# Substitutions in an antibody against a MerR family regulator

The target is a MerR family transcriptional regulator from Actinomycetes.

Target sequence: MAQPDDMFGDENYPAYTMGRAAEIVGTSQDFLRRLDELKLITPQRSAGGHRRYSRYQLRLAARAREMVDQGTAVEAACRIIILEDQLEEALRINAERKQAS

Starting antibody Fv, with the heavy and light chains each numbered sequentially: VH: DVQLQESGPSLVKPSQTLSLTCSVTGDSALLLPWSWIRKFPGNRLEYMGYVRFSGGTVYNPSLKSRISITRDTSKNQYYLDLNSVTTEDTATYYCANAAGSYWGQGTLVTVSA VL: DIVLTQSPATLSVTPGNSVSLSCRASQSVGSNLHWYQQKSHESPRLLIKYANQLQSGIPSRFSGSGSGTDFTLSINSVETEDFGMYFCQQTNSFPRTFGGGTKLEIK

This is the structural model for those sequences.
């Protein structure tokens, strides 16, 4: 089955149902709901109110699943991923300021 | 639809590295995390580990010093390397997705002198 | 590691009768317990996921129940194609572990 984001290359397009997302990540729907509660993944809602996940969000969920499988509490895994993303952005901004200086 | 096929040698000598390939065909295979599981004589199953699409891995701690699971996404292939094998590593080896809905046919690997 | 204990080890049954297979976890796995069937010379086949969710393509005579530490796979009116090995698997904690299996055989 072709997905719209695969045709356009947009990894942020919300193409995946919660059931399909859970299957792809190899986790439960409850785990995905927990990631929403912990603010790591906030999926878009369809017209019927159902969660839709993007490829980018599936990669975040897989990253969280890996950390939990290695012994990190899910709350900590989400916090770490969020902080790592913030740090990466701050380092990118600093590198741009140095080049402009 | 997803299909899996394990391939590799059926006989490996002790102290060598056991190397297996899982070839995957079908839709959406790129995103699925892929696992290796083995079944020993006597019907005991052991989950060895998995690799995510992005390359992140999780290994059974009992195998951590000996196991490597890697992938080549351009070929849709997933690899198991198990170092320093002994006769206790004789088993049927399966690849499967992490959800357990797709399994290969299994390949018997015998470790003997 | 979480140990899954399956009982009985072997279950002999006449086709048409109903059976229940037990899986007990050494600590709570919530609903993260799955059931597989493996017939001779075949790969494992997922029957039930997350304790009680029937996998697509699996006959409705299979059902699962339980949570926490005690789980049951039920087969209503066993058919000749159902004979083989049955394994439970937990995915609550890594490493994922399997039970020792129950052999379902013809009486």
């Amino acid at each position: 089955m072709a997905q719209p984001d695969d045709m356009f290359g947009d990894e942020n397009y919300p193409a995946y149902t919660m059931g399909r997302a859970a299957e792809i990540v190899g986790t439960s729907q409850d785990f995905l709901r927990r990631l929403d509660e912990l603010k790591l993944i906030t999926p878009q809602r369809s017209a019927g109110g159902h969660r839709r996940y993007s490829r980018y969000q599936l990669r975040l969920a897989a990253r969280a699943r890996e950390m939990v499988d290695q012994g990190t509490a899910v709350e900590a895994a989400c916090r770490i991923i969020i902080l790592e993303d913030q740090l990466e952005e701050a380092l990118r901004i600093n590198a741009e300021r140095k080049q402009a200086s | 639809d997803v299909q899996l096929q394990e391939s590799g040698p059926s006989l490996v000598k002790p102290s060598q590295t056991l190397s297996l390939t899982c070839s995957v065909t079908g839709d959406s295979a790129l995103l699925l995390p892929w696992s290796w599981i083995r079944k020993f004589p006597g019907n005991r199953l052991e989950y060895m580990g998995y690799v995510r699409f992005s390359g992140g891995t999780v290994y059974n701690p009992s195998l951590k010093s000996r196991i490597s699971i890697t992938r080549d996404t351009s070929k849709n292939q997933y690899y198991l390397d198990l170092n320093s094998v002994t006769t206790e590593d004789t088993a049927t080896y399966y690849c499967a997705n992490a959800a357990g809905s797709y399994w290969g046919q299994g390949t018997l690997v015998t470790v003997s002198a | 590691d979480i140990v899954l204990t399956q009982s009985p080890a072997t279950l002999s049954v006449t086709p048409g009768n109903s059976v229940s297979l037990s899986c007990r976890a050494s600590q709570s796995v919530g609903s993260n317990l799955h059931w597989y069937q493996q017939k001779s010379h075949e790969s494992p086949r997922l029957l039930i996921k997350y304790a009680n969710q029937l996998q697509s393509g699996i006959p409705s005579r299979f059902s699962g129940s339980g949570s926490g530490t005690d789980f049951t796979l039920s087969i209503n009116s066993v058919e000749t194609e159902d004979f083989g090995m049955y394994f439970c698997q937990q995915t609550n904690s890594f490493p994922r572990t399997f039970g020792g299996g129950t052999k379902l055989e013809i009486k």

Every structure and binding effect described here is computed, and none has been measured.

## Heavy L31V

The first variant carries heavy L31V, in CDR-H1, and is disfavored by the calculation. Valine keeps the position hydrophobic, but it is shorter than leucine and branches closer to the backbone. Neither the starting design nor the variant has a reliably predicted position on the target, so the result cannot be traced to a lost contact. The starting design remains the parent, the best design so far and the one on which the next variant is built.

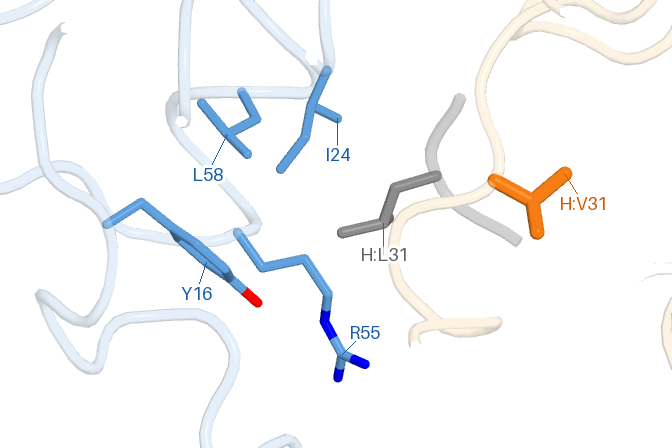
Heavy L31V with target Tyr16, Ile24, Arg55 and Leu58, showing the old side chain in gray, the new one in orange and the target's residues in blue. Here and below, any dashes link polar atoms that lie close in one sampled model; the discussion ignores those that don't recur across predictions.

## Heavy L31T

The calculation disfavors heavy L31T as well. Threonine has roughly the shape of valine, with a hydroxyl in place of one methyl group. The binding mode stays uncertain, leaving no contacts to interpret. Both small, β-branched residues fare worse than leucine here, whether polar or not, so heavy Leu31 stays.

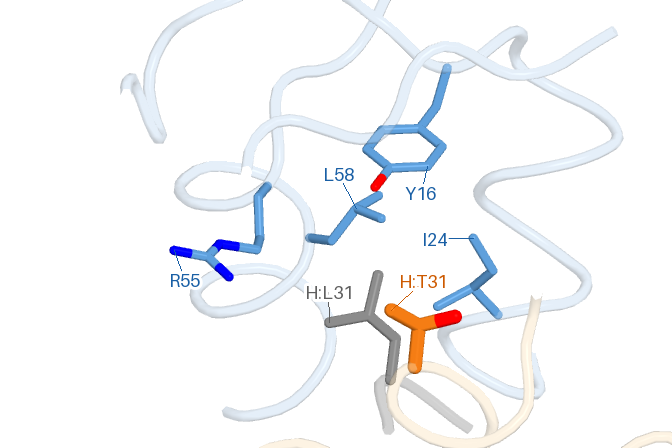
Heavy L31T with target Tyr16, Ile24, Arg55 and Leu58.

## Light Y50N

In CDR-L2, light Y50N is disfavored by the calculation. Asparagine can still form hydrogen bonds, but it lacks the reach and broad aromatic face of tyrosine. Whether either loss matters is unclear, because the antibody docks ambiguously before and after the substitution. The parent is unchanged.

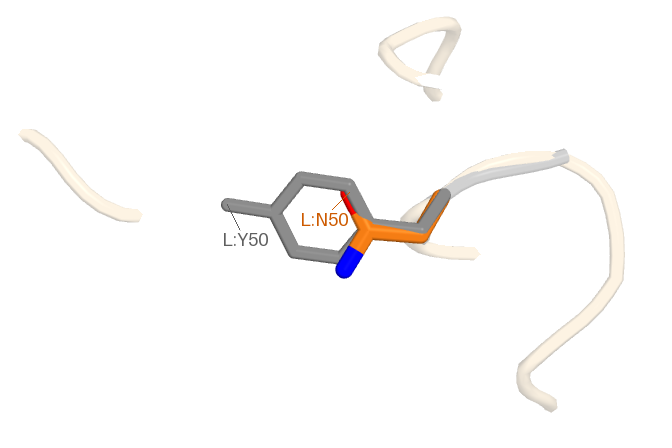
Light Y50N, with the old binder overlaid on the new pose and no target residue near enough to draw.

## Heavy S28A + L31P + Y50T

This variant combines heavy S28A + L31P + Y50T, and the calculation disfavors the set. In CDR-H1, alanine removes a hydroxyl, while proline restricts the backbone and takes away an amide hydrogen. In CDR-H2, threonine replaces a large ring with a short polar group. No dependable complex emerges, and the blame cannot be assigned to any one substitution. All three are dropped.

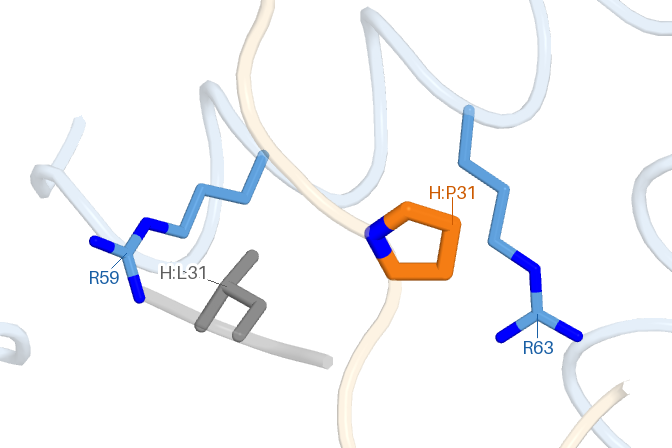
Heavy L31P with target Arg59 and Arg63, with the old binder overlaid on the new pose.

## Heavy Y50N

Heavy Y50N, made alone, is disfavored by the calculation. Like the threonine in the previous variant, asparagine puts a small polar side chain where CDR-H2 had an aromatic one. The tyrosine ring may be useful, but with the placement on the target still unresolved, contacts cannot confirm that. The parent keeps heavy Tyr50.

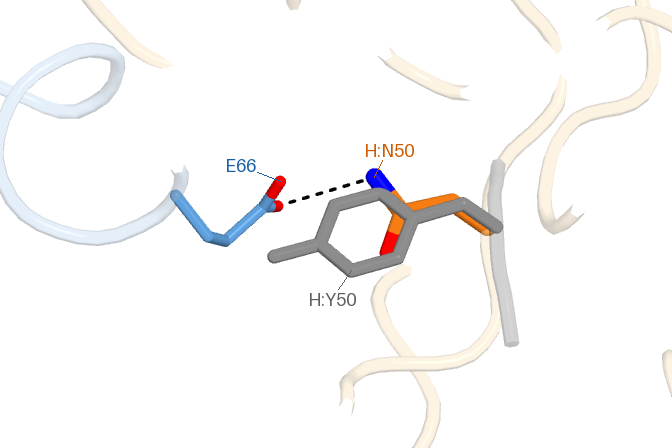
Heavy Y50N with target Glu66, with the old binder overlaid on the new pose.

## Light Y50R

With light Y50R, the variant is again disfavored. Arginine has plenty of reach, but it is flexible and positively charged where tyrosine is neutral and fairly rigid. The model finds no convincing arrangement for either design, so the cause is unknown. Light Tyr50 is retained.

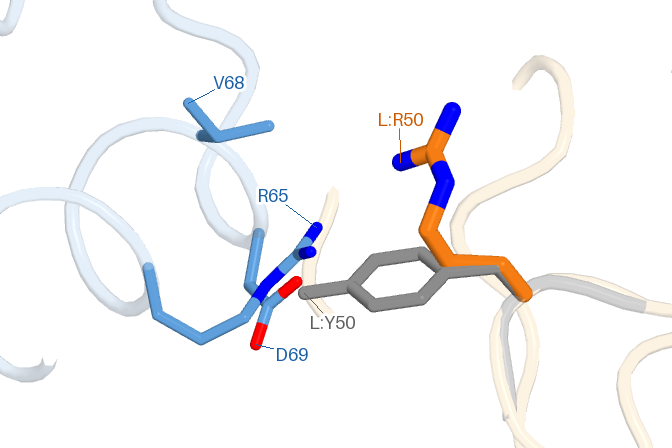
Light Y50R with target Arg65, Val68 and Asp69, with the old binder overlaid on the new pose.

## Heavy L32I

The calculation disfavors heavy L32I, a conservative substitution in CDR-H1. Isoleucine matches leucine in size and differs in where it branches. That can alter both side-chain fit and backbone preference, though the docking is too uncertain to show either effect. Heavy Leu32 stays.

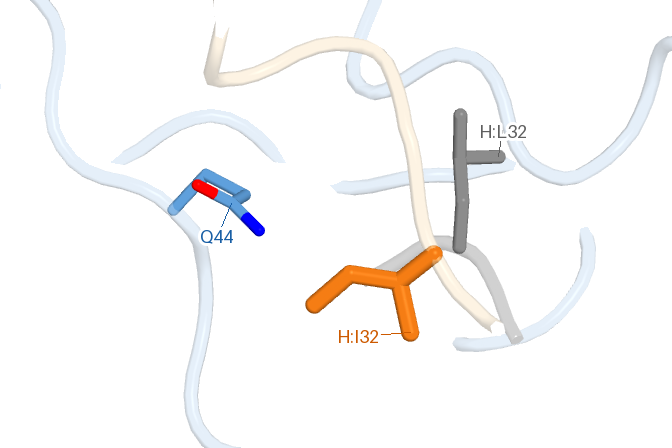
Heavy L32I with target Gln44, with the old binder overlaid on the new pose.

## Heavy T57R

Heavy T57R comes out disfavored relative to the parent. It exchanges a compact, neutral CDR-H2 residue for a long, charged one. The antibody still has no well-defined site on the target, so there is no evidence that the arginine finds a partner. The substitution is discarded.

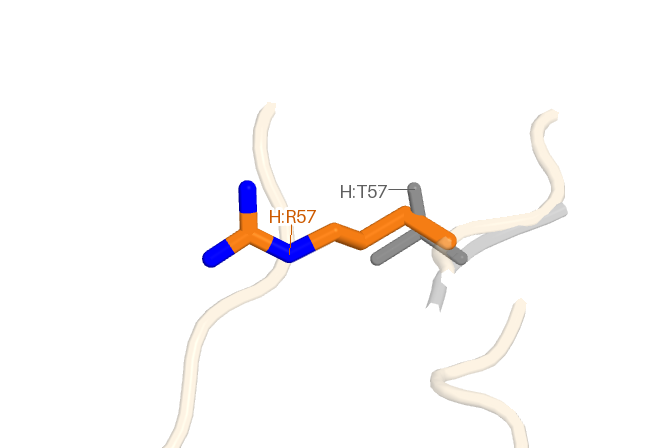
Heavy T57R, with the old binder overlaid on the new pose and no target residue within drawing range.

## Heavy S101R

Moving to CDR-H3, heavy S101R is disfavored by the calculation. Arginine adds considerable bulk and a positive charge in place of serine's small hydroxyl group. The target has acidic residues that could in principle pair with it, but no trustworthy interface appears to explain the result. The parent keeps heavy Ser101.

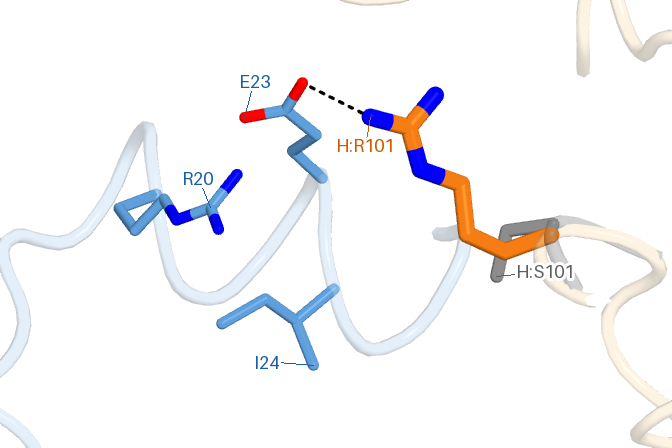
Heavy S101R with target Arg20, Glu23 and Ile24, with the old binder overlaid on the new pose.

## Light Y50F

Light Y50F is disfavored too. Phenylalanine preserves the ring and removes only the hydroxyl. Tyrosine has now fared better than asparagine, arginine and phenylalanine at this position, which suggests that the ring and hydroxyl are useful together. That inference rests on the outcomes alone, since the orientation of the antibody remains in doubt. The starting design is still the parent.

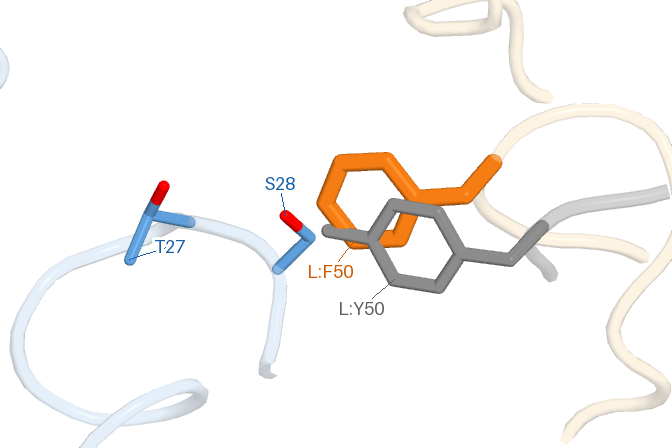
Light Y50F with target Thr27 and Ser28.

## Heavy R52L

The calculation strongly favors heavy R52L, in CDR-H2. The parent, with arginine here, had no settled binding mode. The variant has one, in which heavy Leu52 rests against target Ala62 and Glu66, a turn apart on a helix.

Leucine plausibly suits this spot because it can cover the small, nonpolar alanine and the hydrocarbon portion of the glutamate side chain. Target Arg59 and Arg63 lie on the same stretch of helix, so removing a positive charge may also relieve repulsion. Without a reliable earlier structure, these explanations cannot be separated. A nearby glutamate, it seems, is not sufficient reason to choose arginine. This variant becomes the parent.

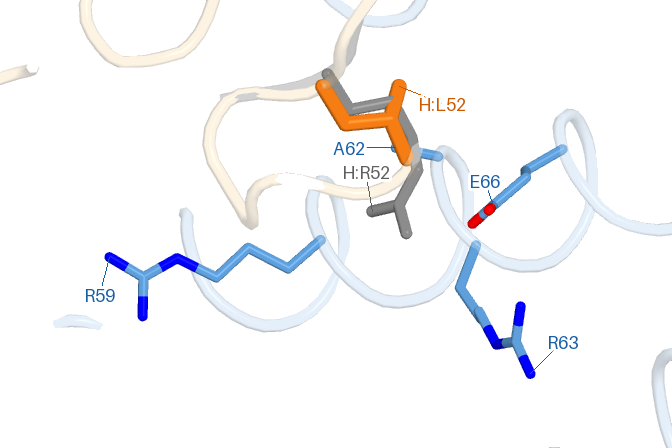
Heavy R52L with target Arg59, Ala62, Arg63 and Glu66.

## Heavy P33V

Built on the new parent, heavy P33V in CDR-H1 is favored by the calculation. The proline sat against target Val25, whereas the valine makes only glancing contact with target Ile24, Val25 and Ala62. Its neighbors change too: heavy Leu32 gains contact with target Leu58, and heavy Leu31 loses contact with target Arg55.

The valine's own contacts hardly account for the gain. One possibility is that removing the proline ring lets the loop adjust, seating heavy Leu32 against a hydrophobic partner while position 33 stays nonpolar. Heavy P33V is carried forward alongside R52L.

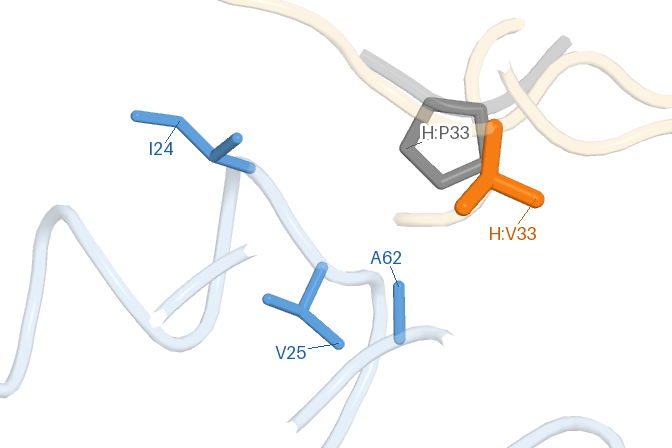
Heavy P33V with target Ile24, Val25 and Ala62.

## Heavy L30Y

The calculation is essentially indifferent to heavy L30Y. The leucine at this CDR-H1 position contacted target Ile24. Tyrosine keeps that contact, reaches target Arg20, and forms a hydrogen bond from its backbone to target Arg55. Next door, heavy Leu31 now meets target Ile24, and heavy Leu32 makes a main-chain hydrogen bond with that residue's backbone.

The interface looks richer, yet predicted binding is about the same. The added interactions may be offset by the cost of accommodating a larger side chain or taking polar groups out of water, but the contacts do not settle this. The parent keeps heavy Leu30.

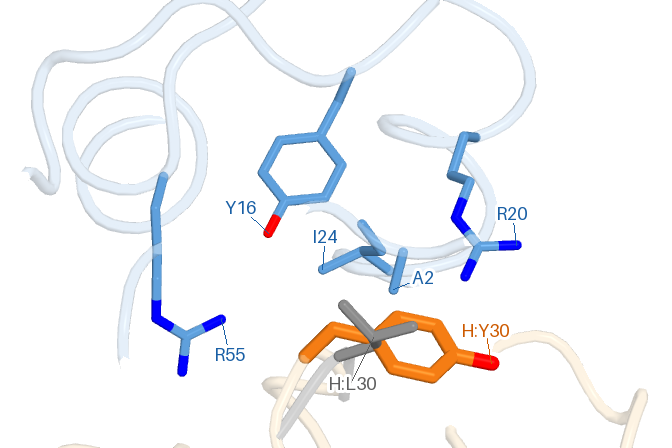
Heavy L30Y with target Ala2, Tyr16, Arg20, Ile24 and Arg55.

## Heavy L30S + L31F + light N92D

Together, heavy L30S + L31F + light N92D are favored by the calculation. Heavy Ser30 gives up leucine's contact with target Ile24 and hydrogen-bonds through its backbone to target Arg55. Heavy position 31, where leucine only brushed target Gln3, now lays a phenylalanine against target Glu23 and Ile24. Heavy Leu32 gains a backbone-to-backbone hydrogen bond with target Ile24. In CDR-L3, light Asn92 had no persistent target contact, and its replacement, Asp92, just grazes target Arg65.

A reasonable reading is that the small serine leaves room for the aromatic ring to take over the cover of target Ile24. A need for bulk at heavy position 31 would also fit the earlier results with valine and threonine, although those came from a different parent. The aspartate complements the charge of target Arg65, but the contact is marginal.

The same backbone hydrogen bonds appeared with heavy L30Y and brought no net gain, so they may not be enough by themselves. None of these substitutions was tested alone, and the credit belongs to the group. All three enter the parent.

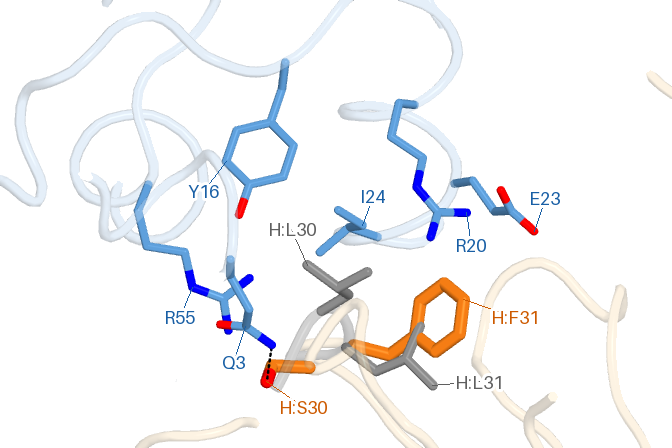
Heavy L30S + L31F with target Gln3, Tyr16, Arg20, Glu23, Ile24 and Arg55.

## Heavy N97K

Heavy N97K, at the base of CDR-H3, is disfavored by the calculation. The asparagine lay at the edge of contact with target Glu23, and lysine engages it no better despite having the opposite charge. Meanwhile, heavy Ala99 loses its contact with that glutamate. The longer side chain may disturb the loop without gaining a salt bridge in return. The parent keeps heavy Asn97.

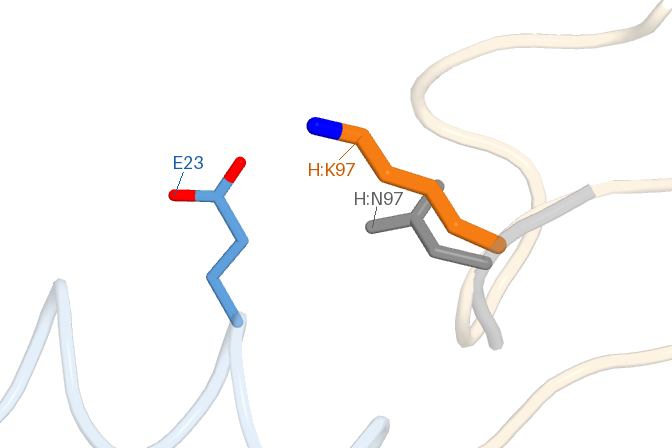
Heavy N97K with target Glu23.

## The best design and what the target wants

The best design carries heavy L30S + L31F + P33V + R52L and light N92D. The calculation strongly favors it over the starting antibody and models its interface with confidence.

Its sequence is: VH: DVQLQESGPSLVKPSQTLSLTCSVTGDSASFLVWSWIRKFPGNRLEYMGYVLFSGGTVYNPSLKSRISITRDTSKNQYYLDLNSVTTEDTATYYCANAAGSYWGQGTLVTVSA VL: DIVLTQSPATLSVTPGNSVSLSCRASQSVGSNLHWYQQKSHESPRLLIKYANQLQSGIPSRFSGSGSGTDFTLSINSVETEDFGMYFCQQTDSFPRTFGGGTKLEIK

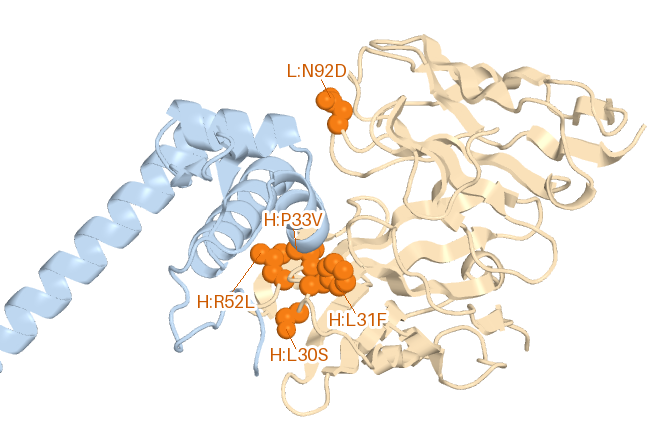
The whole final complex, with the target in pale blue, the binder in pale orange and the side chains that differ from the start as orange spheres.

The predictions favor nonpolar side chains from CDR-H1 over the helical surface around target Ile24, Val25 and Leu58. Heavy Phe31 covers target Glu23 and Ile24, and heavy Val33 sits against target Val25. Heavy Leu32 lies among target Ile24, Arg55, Leu58 and Arg59, and also bonds to the backbone of target Ile24. The preceding residues work through their main chains, with heavy Ser28 hydrogen-bonding to target Gln3, and heavy Ala29 and Ser30 to target Arg55. A small side chain appears sufficient at heavy position 30 when phenylalanine follows it.

Along the helix running from target Arg59 to Gln70, the modelled interface uses uncharged side chains even though much of the surface is charged. Heavy Leu52, against target Ala62 and Glu66, has the clearest support from a single substitution. Heavy Phe53 meets target Arg59 and Ala62, and heavy Val58 meets target Glu66, Asp69 and Gln70. Target Asp69 also contacts light Phe94 and heavy Tyr50, the latter with a hydrogen bond, while the backbone of heavy Thr57 bonds to target Gln70.

Elsewhere, the predictions favor keeping the existing partners. Light Tyr50 hydrogen-bonds to the backbone of target Thr27 and Ser28, consistent with a need for its hydroxyl, and light Arg96 bonds to the backbone of target Gly26 in the same loop. At target Glu23, small residues serve: heavy Ala99 makes close contact and heavy Ser101 supplies a hydrogen bond.

The predictions argue against arginine at heavy position 52, lysine at heavy position 97 and a return to proline at heavy position 33. With less certainty, because the evidence comes from poorly defined complexes, they also discourage small β-branched residues at heavy position 31, isoleucine at heavy position 32, arginine at heavy positions 57 and 101, and replacing Tyr50 in either chain. Overall, they favor well-fitted hydrophobic side chains, supported by hydrogen bonds, over added positive charge.